# Fitting a nanobody to a mixed surface on a DUF296 protein

An exposed phenylalanine, an isoleucine and a tyrosine offer a binder something to pack against, but at this site they lie among acidic and basic side chains. The chemical problem is to cover the oily patches without stripping water from charges that then have no partner. The site belongs to a DUF296 domain-containing protein from Caldisphaera sp., and the binder is a nanobody.

Target sequence: MKHRIDKNFIIAKLDKDEDLMFQLENLAVLYNINAGIILTGIGMLKNFEVGYFNGSNYDSININERYELVSMHGSITKNEPRLHIHVGLASPKKELIGGHLIRATVDPLVELTILKIDGSFSRVYNPETNLKEFDPVI

Starting nanobody: QVQLQESGGGLVQAGGSLRLSCAVSGILSSFSGVYWYRQAPGKQRELVAIIYSLGTTAYADSAKGRFTISRDNTKNTVYLQMDNLKPEDTAVYYCNAYRPGDAYWGQGTQVTVSS

Backbone model:
Amino acid sequence: MKHRIDKNFIIAKLDKDEDLMFQLENLAVLYNINAGIILTGIGMLKNFEVGYFNGSNYDSININERYELVSMHGSITKNEPRLHIHVGLASPKKELIGGHLIRATVDPLVELTILKIDGSFSRVYNPETNLKEFDPVI
Amino acid sequence: QVQLQESGGGLVQAGGSLRLSCAVSGILSSFSGVYWYRQAPGKQRELVAIIYSLGTTAYADSAKGRFTISRDNTKNTVYLQMDNLKPEDTAVYYCNAYRPGDAYWGQGTQVTVSS
Repeated sequence: MKHRIDKNFIIAKLDKDEDLMFQLENLAVLYNINAGIILTGIGMLKNFEVGYFNGSNYDSININERYELVSMHGSITKNEPRLHIHVGLASPKKELIGGHLIRATVDPLVELTILKIDGSFSRVYNPETNLKEFDPVI
Repeated sequence: QVQLQESGGGLVQAGGSLRLSCAVSGILSSFSGVYWYRQAPGKQRELVAIIYSLGTTAYADSAKGRFTISRDNTKNTVYLQMDNLKPEDTAVYYCNAYRPGDAYWGQGTQVTVSS
């Protein structure tokens, strides 16, 4: 992975066979991100898992083939789950699928930009949804 | 609700081995992944290894070739085998069980590697 920061923008290029979630965690530690927004991510992914919240649980699919990463957005918080990321992925037939990103392997690359925001974001448990939900209050 | 308990830490000489365990009080297979973190005094918490529910693993560069993450769904336990330990591996080691919208931490286990 190659990366730099310009003002509050973290710009990274991830390389083939890197774990996407692992490298996002590394960037969050390296740049001390307690509040972040994933502005864009494009490239290609293989060996990925995307989920759908059915109201009680996440239903997921696993795909081993290489898909085009056409969109990637999310938030980075101080506390766990630190990463909340949704993706859009196009098949070799150009059919779009997507959902909550659980894991993915980069192949051949991903270009991404993260906005580092001052202060912190949190995840706060909501008993009505049984989820740890985004809270932007400082 | 779900509780994680780390064990297997302790004092070991450099070049030695330890096996950490993370016992999950719920169903381990209900989580998308289990993460091992470590935090040395005065340092930020760093990710050491991941095991996903389908068995895919990832490691920090500092852990590759020395550490092995594994899971036993029948015992609801994740392991971190640490070989060829170095003084730089001295830290509190934490497990984290992740699923979308939810994550749980253990209390941590101390690993101390003497020179």

Every structure and change in binding here is computed, not measured. Each variant is built on the best design so far, called the template, and compared with it. Numbering runs sequentially along each chain, and residues belong to the nanobody unless marked as the target's.

## 1. A58W

A58, in the CDR2 loop, rests against target D19. What happens with tryptophan here?

Prediction: The variant comes out far behind, with no reliable placement on the target. The large ring may simply lack room.

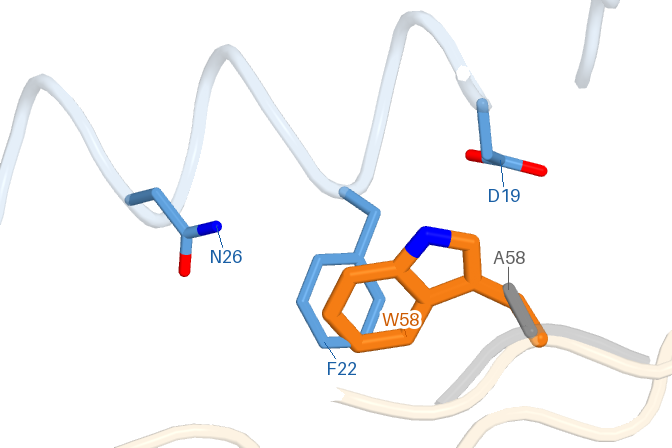
A58W laid onto the template's pose near target D19, F22 and N26, with the old side chain gray, the new one orange and target residues blue. Throughout, dashed lines are the polar contacts of just the one model drawn; only those that persist from model to model count as bonds in the text.

## 2. Y98R

In CDR3, Y98 touches target P81 and hydrogen-bonds to target H100. How does arginine compare?

Prediction: The edit is expected to be harmless, and the template stays. R98 forms salt bridges with target E25 and E80, while Y37 gains a hydrogen bond to target E25. These gains may only offset the lost tyrosine contacts.

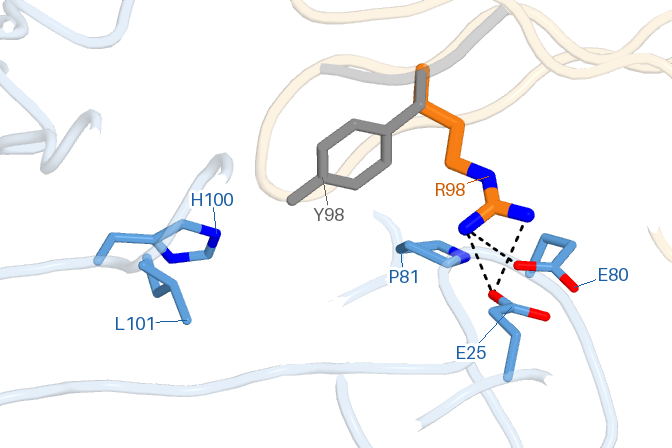
Y98R with target E25, E80, P81 and H100.

## 3. I50R

I50 in CDR2 lies against F22, on a target helix. What does a charge do here?

Prediction: By the model, this variant is far less likely to bind, and no convincing complex emerges. Arginine probably spoils a nonpolar contact with a charge that is costly to bury.

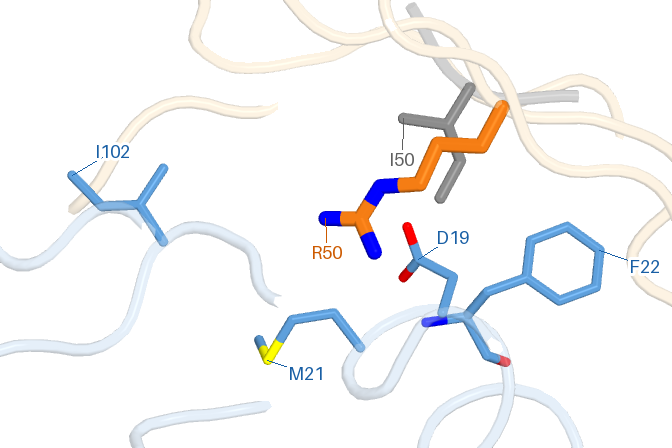
I50R with target D19, M21, F22 and I102.

## 4. A58F

Back at A58, beside target D19, how does phenylalanine fare?

Prediction: Modelled affinity decreases sharply, and the pose is uncertain. Both aromatic replacements fare badly, suggesting a tight space.

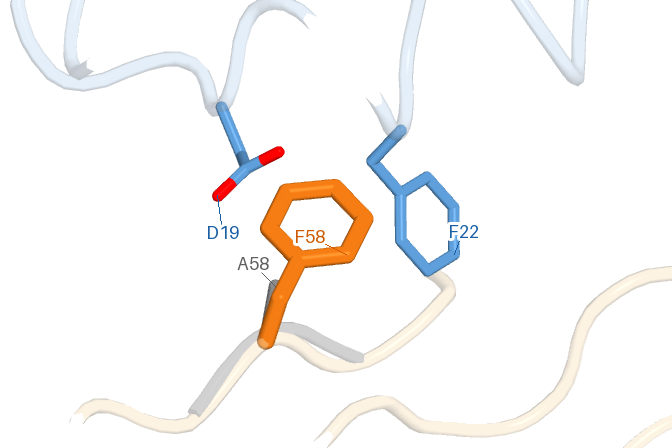
A58F laid onto the template's pose, beside target D19 and F22.

## 5. I50R, L54G and T56D

Within CDR2, I50 meets target F22, L54 meets target N62, and T56 grazes target R103. What if all three change?

Prediction: The combination falls far behind and has no dependable pose. I50R is damaging alone and could account for this, so the other edits cannot be judged.

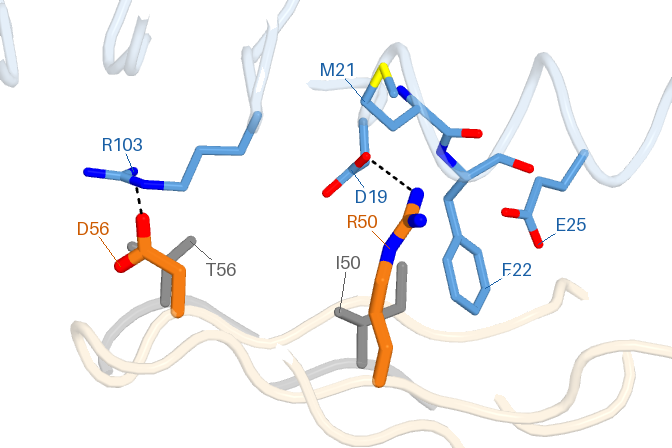
I50R and T56D with target D19, F22 and R103.

## 6. T56N

T56 only brushes target R103. Does exchanging one small polar side chain for another matter?

Prediction: The variant comes out ahead, and T56N joins the template. N56 also makes only glancing contact with target R103, so the contacts do not explain the gain.

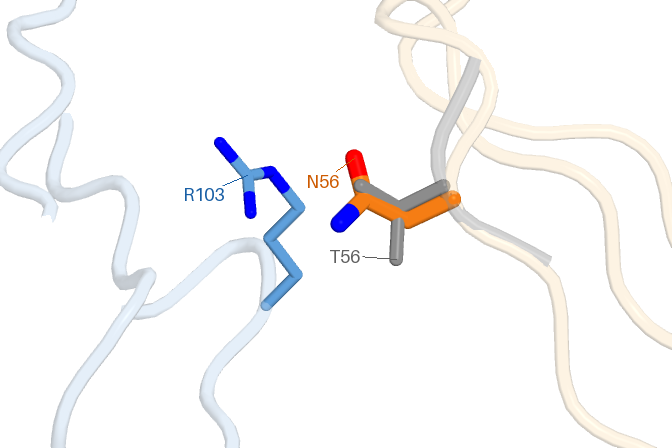
T56N beside target R103.

## 7. Y52Q, Y59M and P100F

In CDR2, Y52 hydrogen-bonds to target D19 and leans on target D19 and R103, while Y59 skims target F22. In CDR3, P100 nestles against target Y58, H100 and I102. What follows from replacing all three?

Prediction: The set is expected to be very harmful, and the nanobody's position becomes unclear. Losing the contacts of Y52 or P100 is a plausible cause, though neither edit is isolated.

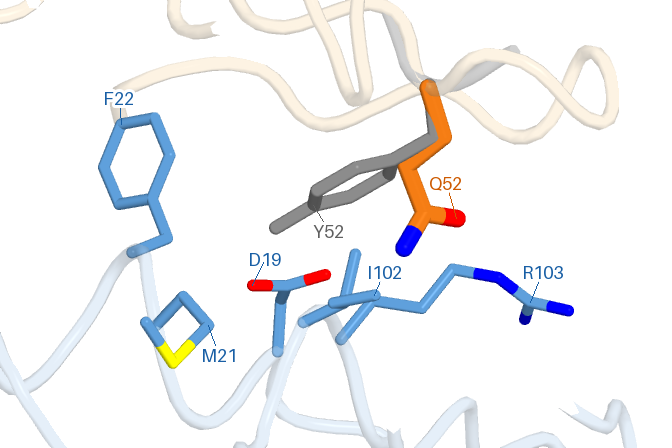
Y52Q laid onto the template's pose, near target D19, F22 and R103.

## 8. Y35E, G101L and D102S

Y35 in CDR1 lightly touches target E25. In CDR3, G101 shares a backbone hydrogen bond with target K132, and D102 forms a salt bridge with that lysine. How does this trio of edits do?

Prediction: Computed affinity decreases, and the pose shifts. L101 keeps the backbone bond and contacts target Y58, P81, H84 and H100. S102 touches target Y58, and E35 has no steady partner. The lost salt bridge, or an acid placed near target E25, may outweigh the added packing.

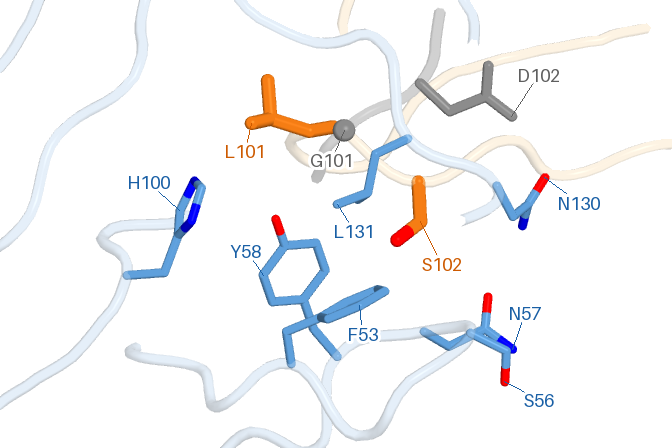
G101L and D102S with target F53, Y58 and H100.

## 9. N56D, P100W and G101A

N56 grazes target R103, P100 sits against target Y58, H100 and I102, and G101 bonds to the backbone of target K132. What do an acid, a large ring and a methyl group do in their places?

Prediction: Binding is far less likely by the model, which finds no trustworthy arrangement. Tryptophan may crowd the proline's niche, but the other edits could contribute.

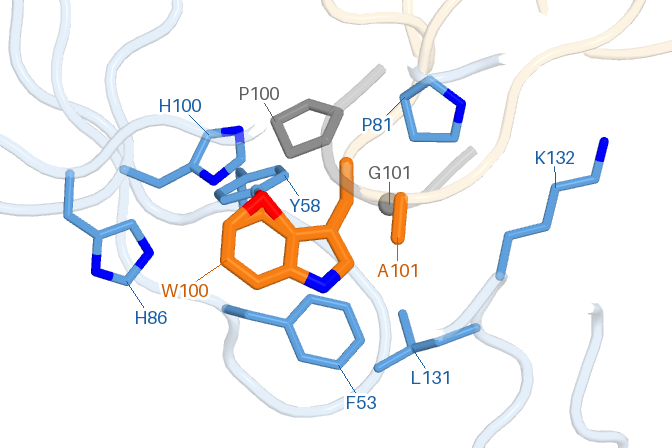
P100W and G101A with target Y58, H100 and K132.

## 10. Y98W

Y98 still contacts target P81 and H100. What about a larger aromatic side chain?

Prediction: Modelled affinity increases, and Y98W is carried forward alongside T56N. W98 trades the tyrosine's contacts for packing against target I102. Its broad ring probably covers this nonpolar side chain well enough to repay the lost hydrogen bond.

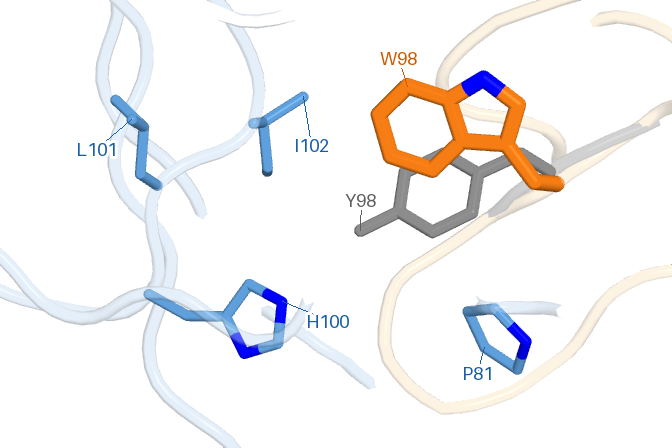
Y98W with target P81, H100, L101 and I102.

## 11. Y59L, W98Y and P100W

Y59 skims target F22, W98 covers target I102, and P100 meets target Y58, H100 and I102. What if the tryptophan moves to position 100 while Y59 becomes leucine?

Prediction: This variant lands far behind, without a credible pose. It undoes a helpful edit and again replaces the proline, whose compact, rigid ring may shape CDR3.

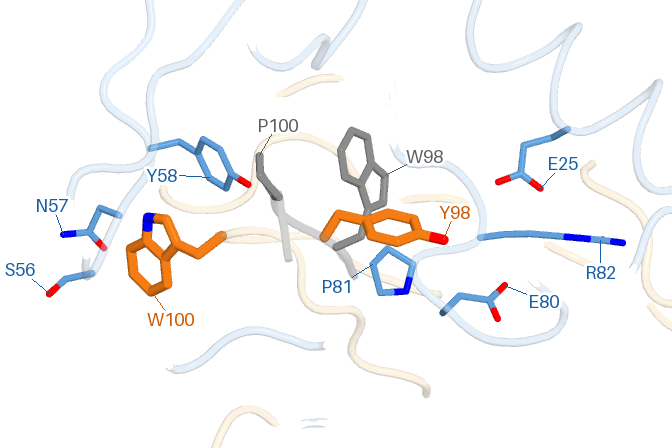
P100W and W98Y with target E25, Y58, E80 and P81.

## 12. L54E

L54 rests on target N62. How does glutamate suit this part of CDR2?

Prediction: Computed affinity is about unchanged, so the template keeps leucine. E54 still touches target N62 and forms a salt bridge with target R103, but it also approaches target E49. Attraction and repulsion may cancel.

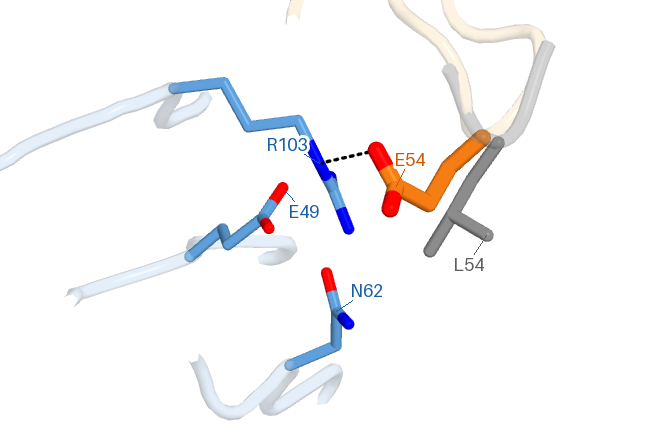
L54E with target E49, N62 and R103.

## 13. I50V, Y52M and G101I

I50 contacts target F22, Y52 engages target D19 and R103, and G101 pairs with the backbone of target K132. How do three nonpolar replacements perform?

Prediction: Together they are expected to be strongly harmful, leaving no well-defined complex. Valine offers less reach, methionine lacks tyrosine's hydroxyl, and isoleucine restricts the backbone. Any of these might matter.

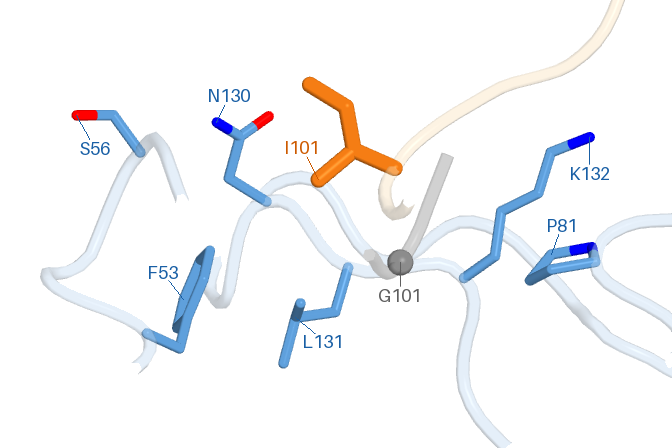
G101I with target F53, P81, N130 and K132.

## 14. N96K

N96, at the base of CDR3, hardly reaches target E80. What does a longer, positive side chain change?

Prediction: The variant draws roughly level, and the template stands. K96 forms salt bridges with target E25 and E80, and W98 picks up target M21, but G101 loses its backbone bond to target K132. That loss, plus the cost of dehydrating charges, may absorb the benefit.

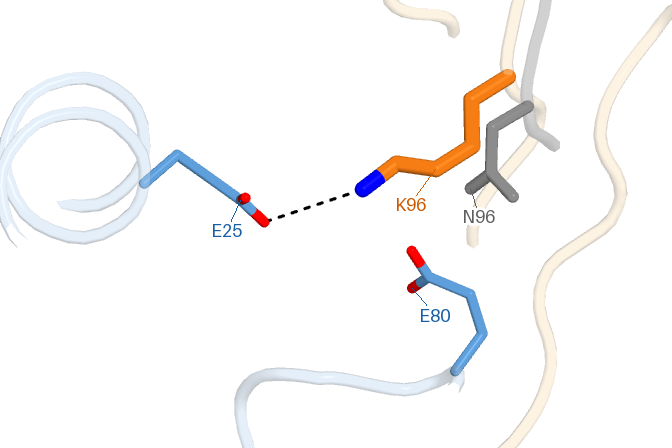
N96K with target E25 and E80.

## 15. N96K, R99T and G101Q

N96 grazes target E80, R99 has no stable target contact, and G101 bonds to the backbone of target K132. How does the lysine fare alongside two other CDR3 edits?

Prediction: The combination comes out ahead and becomes the template. K96 again bridges target E25 and E80, while T99 has no steady partner. Q101 hydrogen-bonds to the backbone of target S56 and N130 and lies against target Y58.

Elsewhere, D102 gains packing against target K132, while A103 loses its backbone bond to that residue. A60 and W105 lose their packing against target F22 and E80, respectively. Since N96K alone is neutral, glutamine's new bonds are an appealing explanation, but R99T or the combination could be responsible.

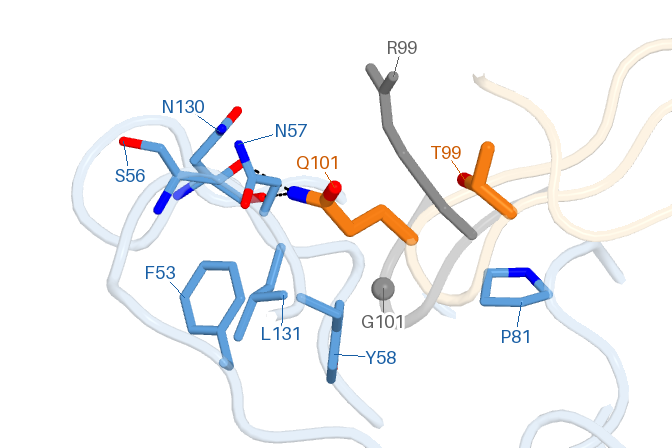
G101Q and R99T with target S56, Y58 and N130.

## 16. Y35L, Y59M and A103D

Y35 now presses against target E25, Y59 skims target F22, and A103 in CDR3 touches target E80. What comes of swapping both tyrosines and adding an acid?

Prediction: Modelled affinity decreases, and the edits are dropped. L35 has no steady contact, M59 remains marginal, and D103 sits against target E80. K96 loses its salt bridge to target E25, and D102 its packing against target K132. Repulsion between the acids and removal of the Y35 ring are both plausible causes.

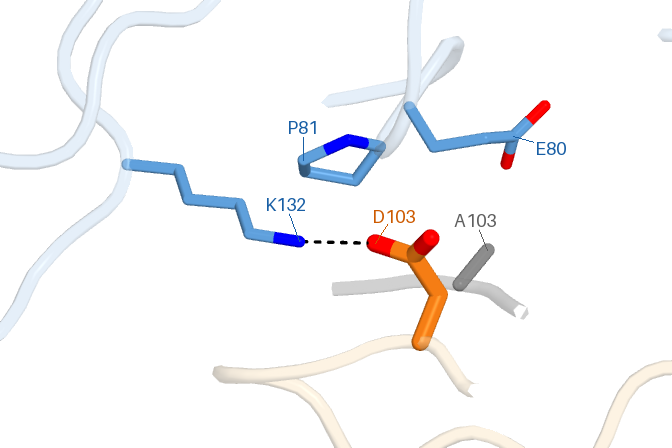
A103D with target E80, P81 and K132.

## What this target wants

The best design overall is variant 15, carrying T56N, N96K, Y98W, R99T and G101Q. It comes out far ahead of the start in the prediction, with a confidently modelled interface.

Final nanobody: QVQLQESGGGLVQAGGSLRLSCAVSGILSSFSGVYWYRQAPGKQRELVAIIYSLGNTAYADSAKGRFTISRDNTKNTVYLQMDNLKPEDTAVYYCKAWTPQDAYWGQGTQVTVSS

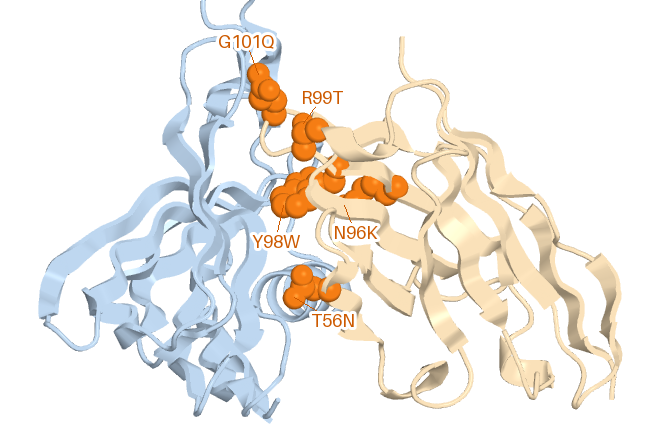
The whole final complex, with the target pale blue, the nanobody pale orange and side chains that differ from the start as orange spheres.

The predictions favor nonpolar cover in two places: L47 and I50 on target F22, and W98 and P100 on target I102, with the proline also meeting target Y58 and H100. Tryptophan at 98 helps as a single edit. So does asparagine at 56, which ends up against target R103, though the reason is unclear.

Around these patches, the favored design matches polar groups to partners. Y52 hydrogen-bonds to target D19, Y37 to target E25, and W105 to target E80, while D102 pairs with target K132. Lysine at 96 bridges target E25 and E80, and glutamine at 101 reaches the target backbone, although their benefit appears only as a package with R99T. Single edits that add salt bridges leave predicted affinity about where it was.

The predictions argue against aromatic bulk at 58 and arginine at 50. More tentatively, because the evidence comes from combined edits, they also disfavor large rings at 100, replacing Y52, and placing acids beside target E25 or E80.